# Side-chain changes in a minibinder against ribosomal protein bS6

The target is bS6, a protein of the small ribosomal subunit, from Hyphomicrobiales.

Target sequence: MPLYEHVYLARQDITNQQVESITKSIEDTVKDEGGSIDRIEYWGLRQLAYKIKKNRKAHYTMMNINASSETLKKVERQISLNENILRHISIKVDKFEDGPSLMMNSRSTESSE

The site is a face of its β-sheet and the adjoining loops. Target V7, L9, I89 and I91 form a hydrophobic strip, with W43, Y60 and M62 alongside. Around these lie the acidic E5, E41 and E97, the basic R39 and R87, and loops bearing L48 to Y50 and L102 and M103.

The starting design is a helical minibinder of 89 residues: GKEEIKKELEELKIELKNATPKELHKTFEKAKKIFIKIKKSSDLSKEEKKEFIKNLKSFARAFLALILENKNSKERDYYIAFLKAISNQ

Its helix 3 lies across the sheet, presenting R61, L64, A65, L68 and E69, while helix 4 adds I80, L83 and K84. All structures and binding outcomes here come from computation, and none has been measured. Each variant is built on the running best, which is replaced only when a variant improves on it.

1. If L83G is introduced into the binder, binding is predicted to weaken greatly. The leucine, on helix 4, rests against target I91, and with glycine the binder has no reliable placement. Lost hydrophobic contact or a less stable helix could be responsible.

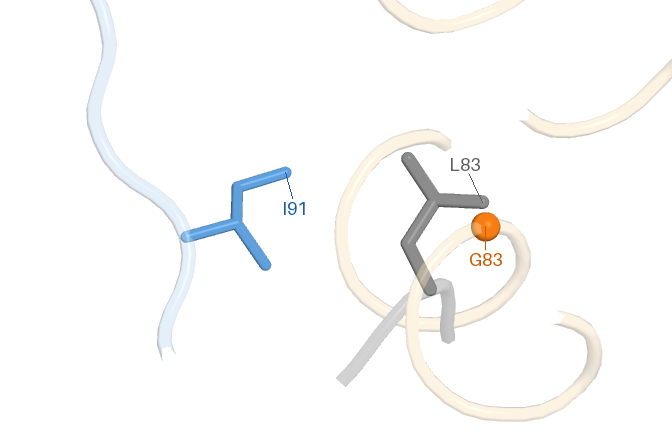
L83G beside target I91, with the old side chain in gray, the new in orange and the target in blue. These views use one predicted model apiece and draw its polar contacts as dashes; the discussion ignores those that don't recur across predictions.

2. In the E69Q variant, the modelled interaction is strengthened. On helix 3, glutamine keeps the glutamate's hydrogen bonds to target Y60 and the A49 backbone, and still lies against L48, though no longer against Y60. A neutral amide probably costs less to bury here than a carboxylate. This becomes the running best.

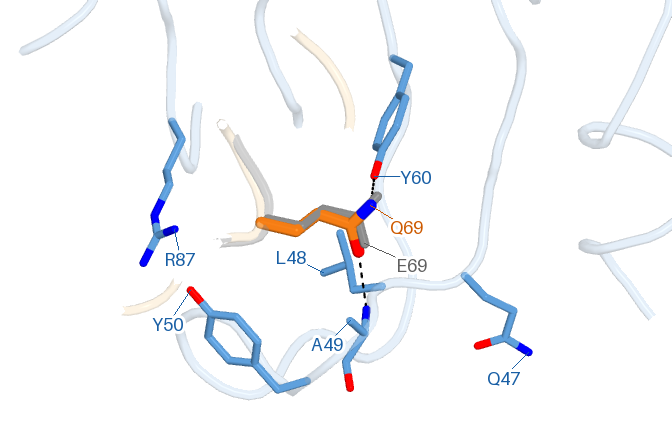
E69Q among target L48, A49, Y50 and Y60.

3. For the L64I/Q69F variant, the predicted strength of binding shrinks sharply. No dependable pose remains. Binder L64 had covered target V7, I89 and I91, where a β-branched isoleucine may fit differently, and phenylalanine cannot make the side-chain hydrogen bonds of Q69. Either helix 3 change could be at fault.

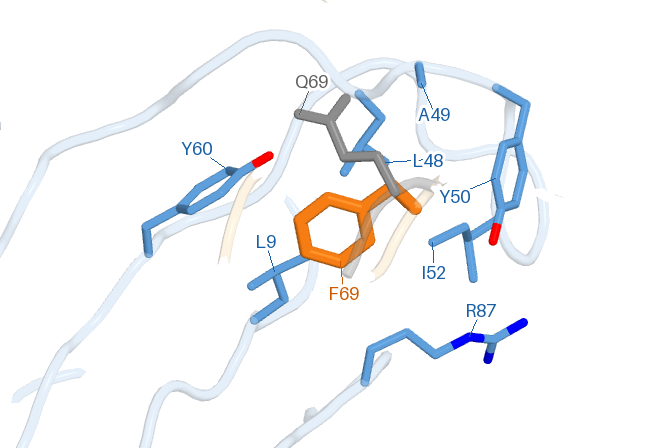
Q69F with target L48, A49, Y50, I52 and Y60.

4. For the binder carrying K57R/Q69Y, the computed association is strongly disfavored relative to the running best. The binding geometry becomes uncertain. Since binder K57 on helix 3 only grazes target E97 and arginine keeps its charge, I suspect the tyrosine, which may be too large for the glutamine's niche.

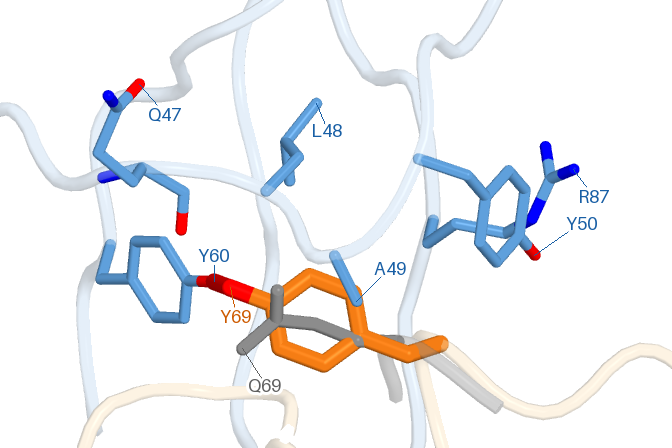
Q69Y with target L48, A49, Y50 and Y60.

5. If L24I/A60R/L68V is introduced, binding is expected to improve. Where alanine had no steady contact, R60 on helix 3 forms salt bridges with target E5 and E97, lies against V93 and hydrogen-bonds to the K95 backbone. Binder V68 keeps the leucine's packing with target V7, L9 and R87 to I89, though its backbone hydrogen bond to R87 goes. Position 24 on helix 2 has no lasting contact either way. The arginine is the likeliest contributor, but it is not isolated, and all three changes carry forward.

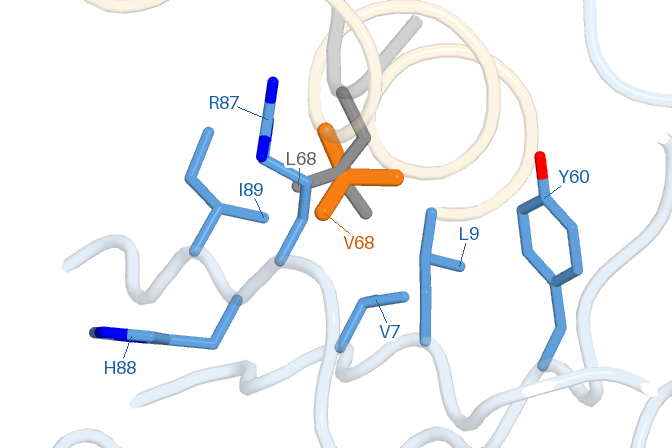
L68V against target V7, L9, R87, H88 and I89.

6. In the P21K/L64P/I80R variant, the predicted interaction is greatly weakened. The binder no longer settles into a clear pose. Proline probably distorts helix 3 where L64 met target E5, V7, I89 and I91, and arginine brings a charge to where I80 on helix 4 covered target I89 and I91. The binder's loop residue P21 had only brushed target A49.

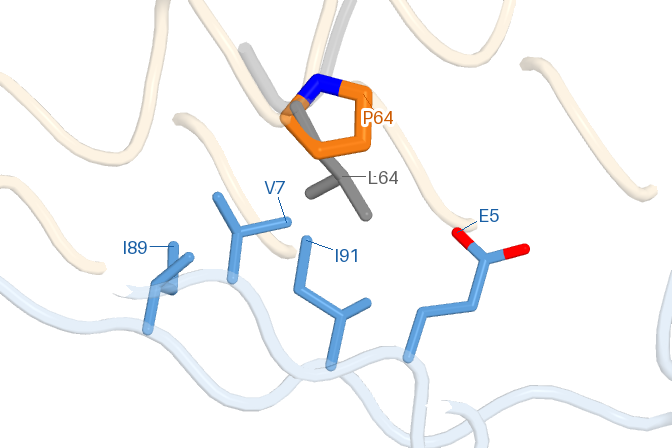
L64P over target E5, V7, I89 and I91.

7. For the K71Q/R76I/S87E variant, the computed strength of binding grows. In the binder loop, Q71 settles against target R87, which the lysine hardly reached. On helix 4, position 76 has no steady contact before or after, and E87 sits near the like-charged target E97. Removing positive charge around target R87 may outweigh that repulsion. All three changes join the running best.

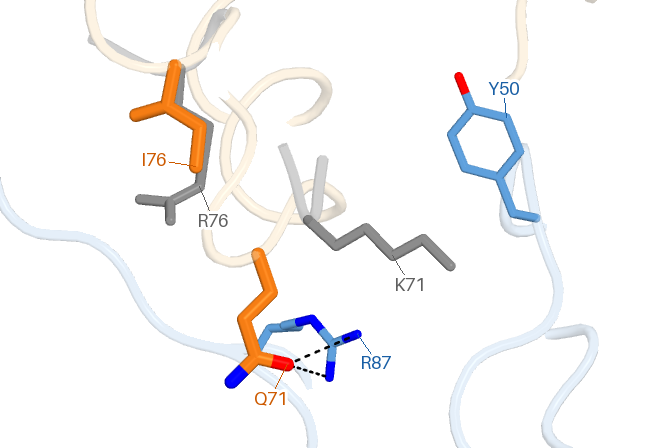
K71Q and R76I with target Y50 and R87.

8. For the binder carrying T27V/L83K, the modelled association is strongly disfavored. Position 27 on helix 2 stays off the target, while position 83 trades a glancing contact with target I91 for equally faint ones with K92 and V93. Binder R60 loses its hold on target V93 and the K95 backbone, so the lysine may disturb it, although an effect of V27 on the fold is also possible.

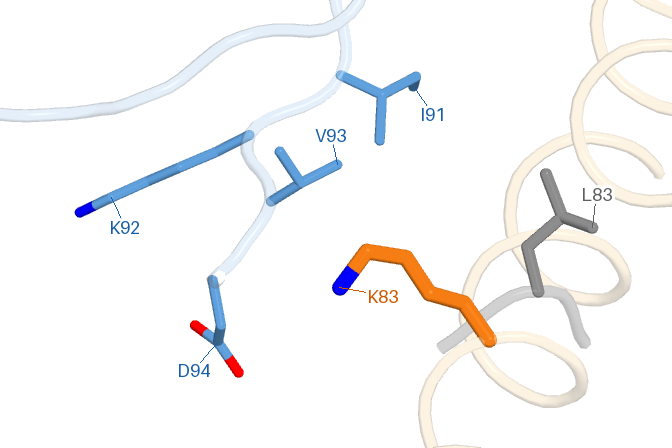
L83K near target I91, K92, V93 and D94.

9. If N72S/Y78K is introduced, binding is predicted to improve. Neither loop position 72 nor helix 4 position 78 steadily touches the target, before or after. The backbone of binder Q69 gains a hydrogen bond to target Y50, but the contacts do not show how the changes bring that about. Both are kept in the running best.

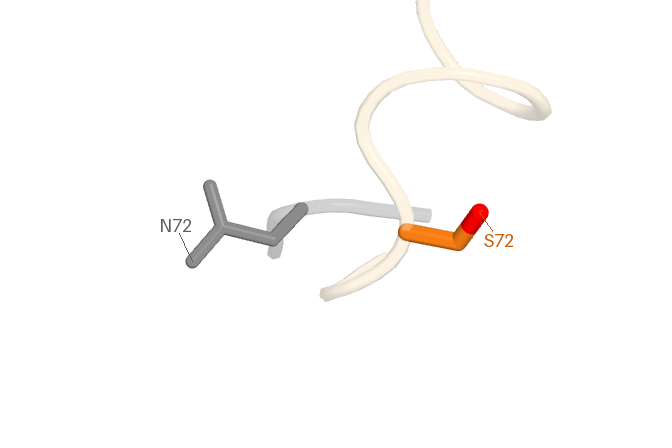
N72S, with no target residue close enough to draw.

10. In the R61G/L83K/I86L variant, the computed interaction is weakened. Glycine on helix 3 gives up the arginine's salt bridge to target E41 and its packing with E5, W43, M62 and S101. The pose shifts, and binder K83 pairs with target E5 and E97 while binder R60 loses its bridge to E5, so the new pairing looks partly like an exchange. Position 86 on helix 4 stays out of contact.

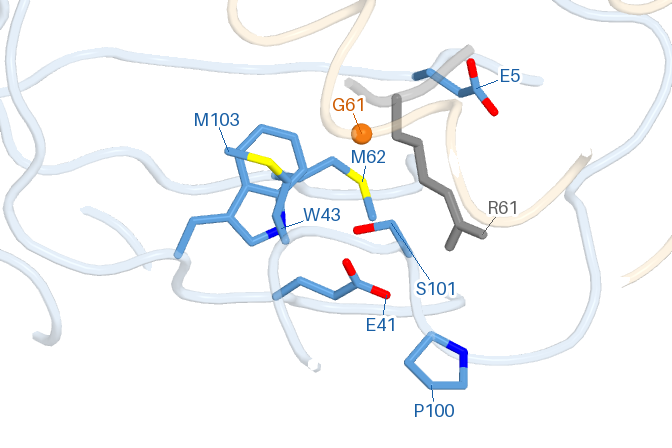
R61G with target E5, E41, W43, M62 and S101.

11. For the I14K/K17L/L83K variant, predicted binding strength drops steeply. On helix 1, position 14 makes no steady contact, and L17 still meets target L102 but loses the backbone hydrogen bond to R46. Binder K83 now lies on target I91 and V93 and bonds to the K92 backbone, while binder R60 loses I91, V93 and K95. Again, the lysine seems to compete with the arginine.

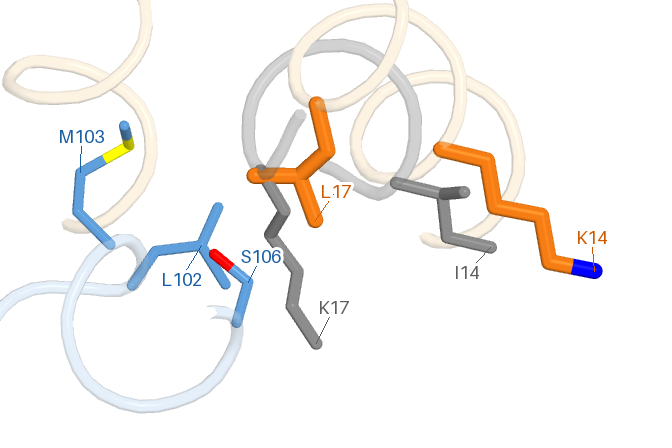
K17L and I14K with target L102, M103 and S106.

12. For the binder carrying T20Q/R60F/V68Y, association is predicted to be far less favorable than for the running best. No trustworthy pose emerges. Phenylalanine cannot replace the salt bridges to target E5 and E97, and tyrosine may overfill the valine's place by target V7 and L9. The loop change also alters a residue that rested on target Q47.

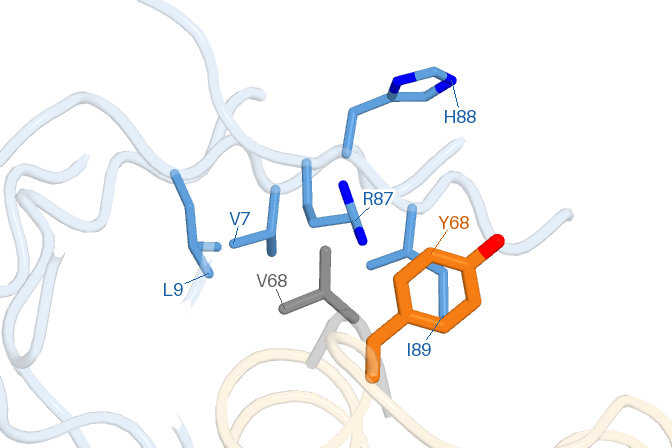
V68Y against target V7, L9, R87, H88 and I89.

13. If A62P/D77K/I80K is introduced, binding is expected to weaken greatly. Binder P62 still touches target L102 and M103, but proline may strain helix 3. On helix 4, K80 keeps target I89 and bonds to the S90 backbone while giving up I91, plausibly a poor trade on a hydrophobic surface. Position 77 remains out of contact.

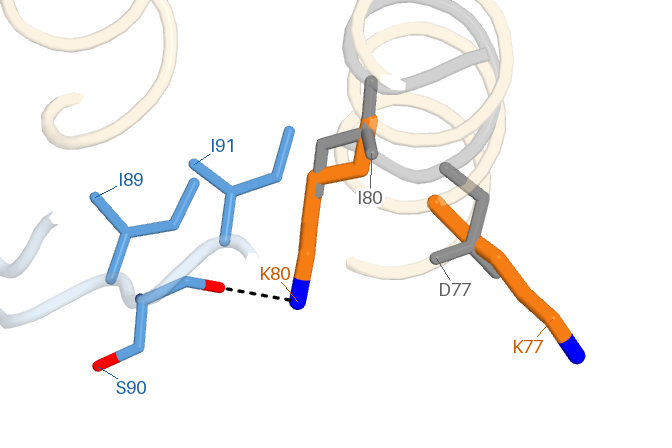
I80K and D77K with target I89, S90 and I91.

14. In the K17L/N70K/A85L variant, the modelled interaction is weakened. Binder L17 reaches target M103 as well as L102, but the backbone bond to R46 is lost, and binder A62 slips off L102. Loop position 70 only skims the target either way, and position 85 on helix 4 has no steady contact. The extra hydrophobic contact apparently does not cover the losses.

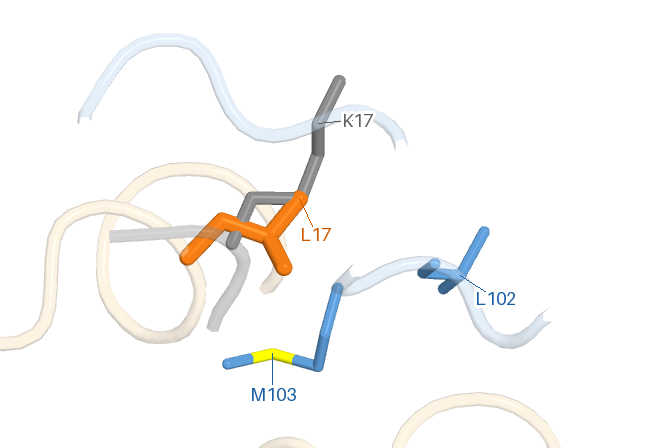
K17L beside target L102 and M103.

15. For the R61G/I86L variant, the expected strength of binding shrinks. Binder G61 makes a backbone hydrogen bond to target E5, but the E41 salt bridge and the packing with W43 and M62 are gone. The pair thus loses even without L83K, and because L86 stays off the target, the missing arginine is the likelier cause.

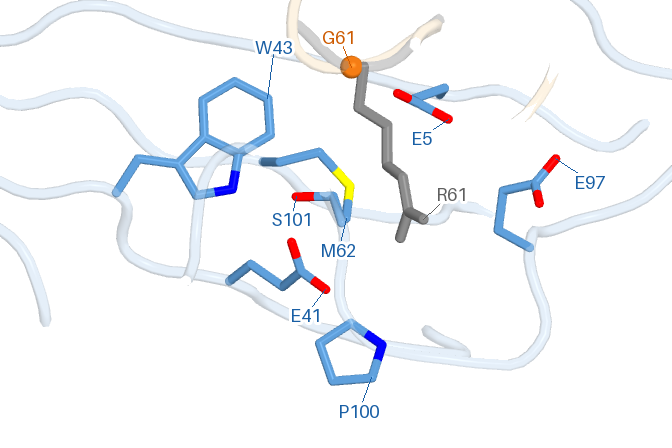
R61G with target E5, E41, W43, M62 and E97.

16. For the binder carrying V68F, the computed association is strongly disfavored. The ring still meets target V7, L9, R87 and I89, but no longer H88. Further along helix 3, R60 loses target I91 and K95, and R61 loses target M62. This lone change suggests that too much bulk at position 68 unseats the helix.

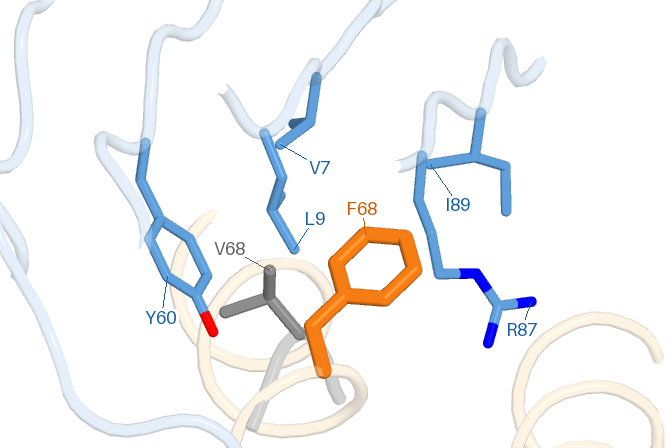
V68F, with the old binder laid onto the new pose, by target V7, L9, Y60, R87 and I89.

17. If K17A/I24K/R61I is introduced, binding is predicted to weaken. Binder I61 preserves the packing with target E5, W43, M62 and S101, but not the E41 salt bridge or the bond to the G99 backbone. Binder A17 lets go of target R46 and L102, and position 24 loses a faint contact with A49. Packing alone may be insufficient at position 61, though the other changes cloud that reading.

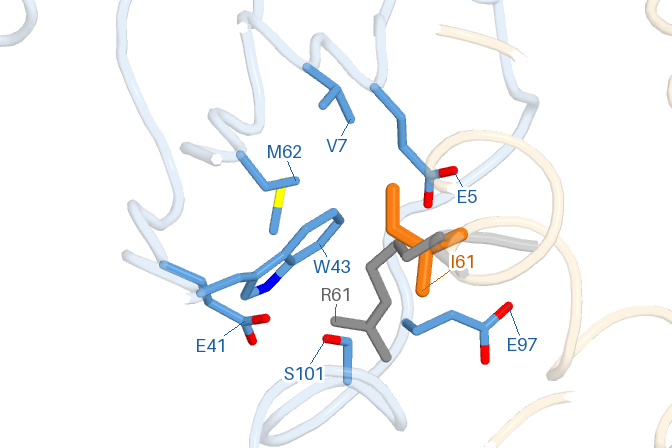
R61I among target E5, E41, W43, M62 and S101.

18. In the K17F/R61Q/V68Q variant, the predicted interaction is severely weakened. The binder cannot be placed with confidence. Glutamine at 61 lacks the charge to pair with target E41, and at 68 it brings a polar group to target V7 and L9. Phenylalanine also replaces the lysine that met target R46 and L102, so the blame cannot be apportioned.

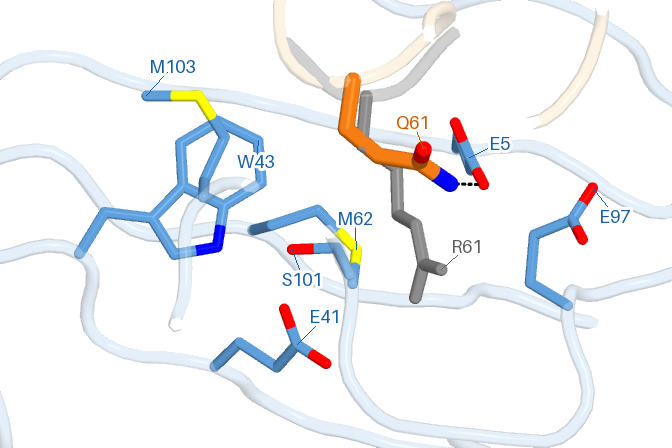
R61Q with target E5, E41, W43, M62 and M103.

19. For the R61V/I67N variant, modelled binding strength falls a long way. Binder V61 retains only target W43 and S101, and N67, also on helix 3, scarcely reaches target I89, which the isoleucine covered. Binder Q69 gains contacts with target A49, Y50 and I52 but loses its bond to Y60. Both changes plausibly loosen the helix from the sheet.

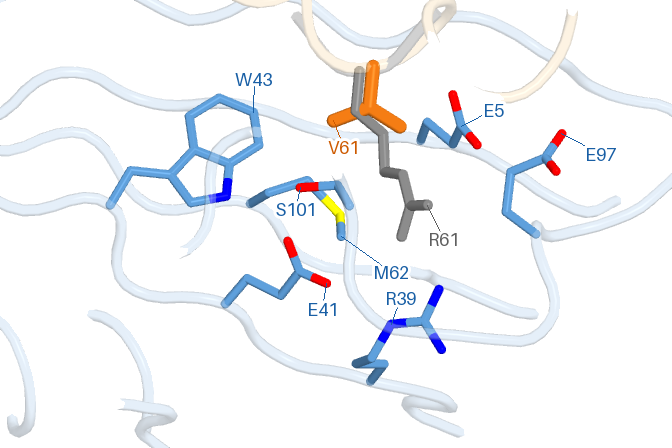
R61V with target E5, E41, W43, M62 and S101.

The best design overall is variant 9, which is predicted to bind far better than the start and has a confidently modelled interface. It carries L24I/A60R/L68V/E69Q/K71Q/N72S/R76I/Y78K/S87E.

Final sequence: GKEEIKKELEELKIELKNATPKEIHKTFEKAKKIFIKIKKSSDLSKEEKKEFIKNLKSFRRAFLALIVQNQSSKEIDKYIAFLKAIENQ

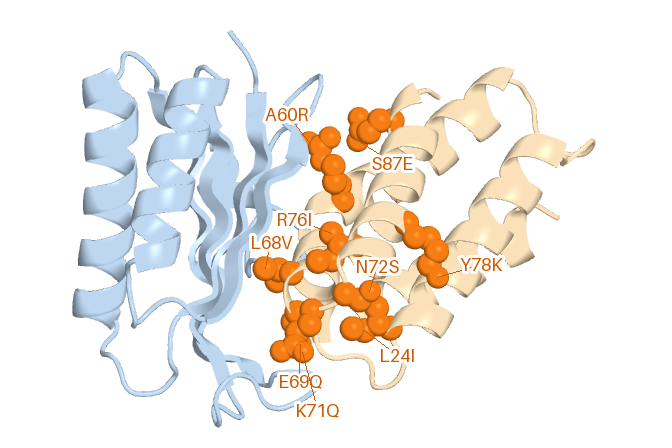
The whole final complex, with the target pale blue, the binder pale orange and side chains that differ from the start as orange spheres.

The predictions favor a binder whose helix 3 lays aliphatic side chains on the target's hydrophobic strip: L64, I67 and a compact V68, supported by I80 from helix 4. At the acidic edge they favor arginines, binder R60 for target E5 and E97 and binder R61 for target E41, each combining charge pairing with packing. Binder position 69 suits a neutral amide that bonds to target Y60 and the A49 backbone, while binder K17, F59 and A62 cover target L102.

The clearest things to avoid, each shown by a single change, are phenylalanine at binder position 68 and glycine at 83. With less certainty, because the changes came in groups, the predictions also disfavor aromatics at 69, tyrosine or glutamine at 68, proline within helix 3, positive charge at 80 or 83, and replacing binder K17 or R61.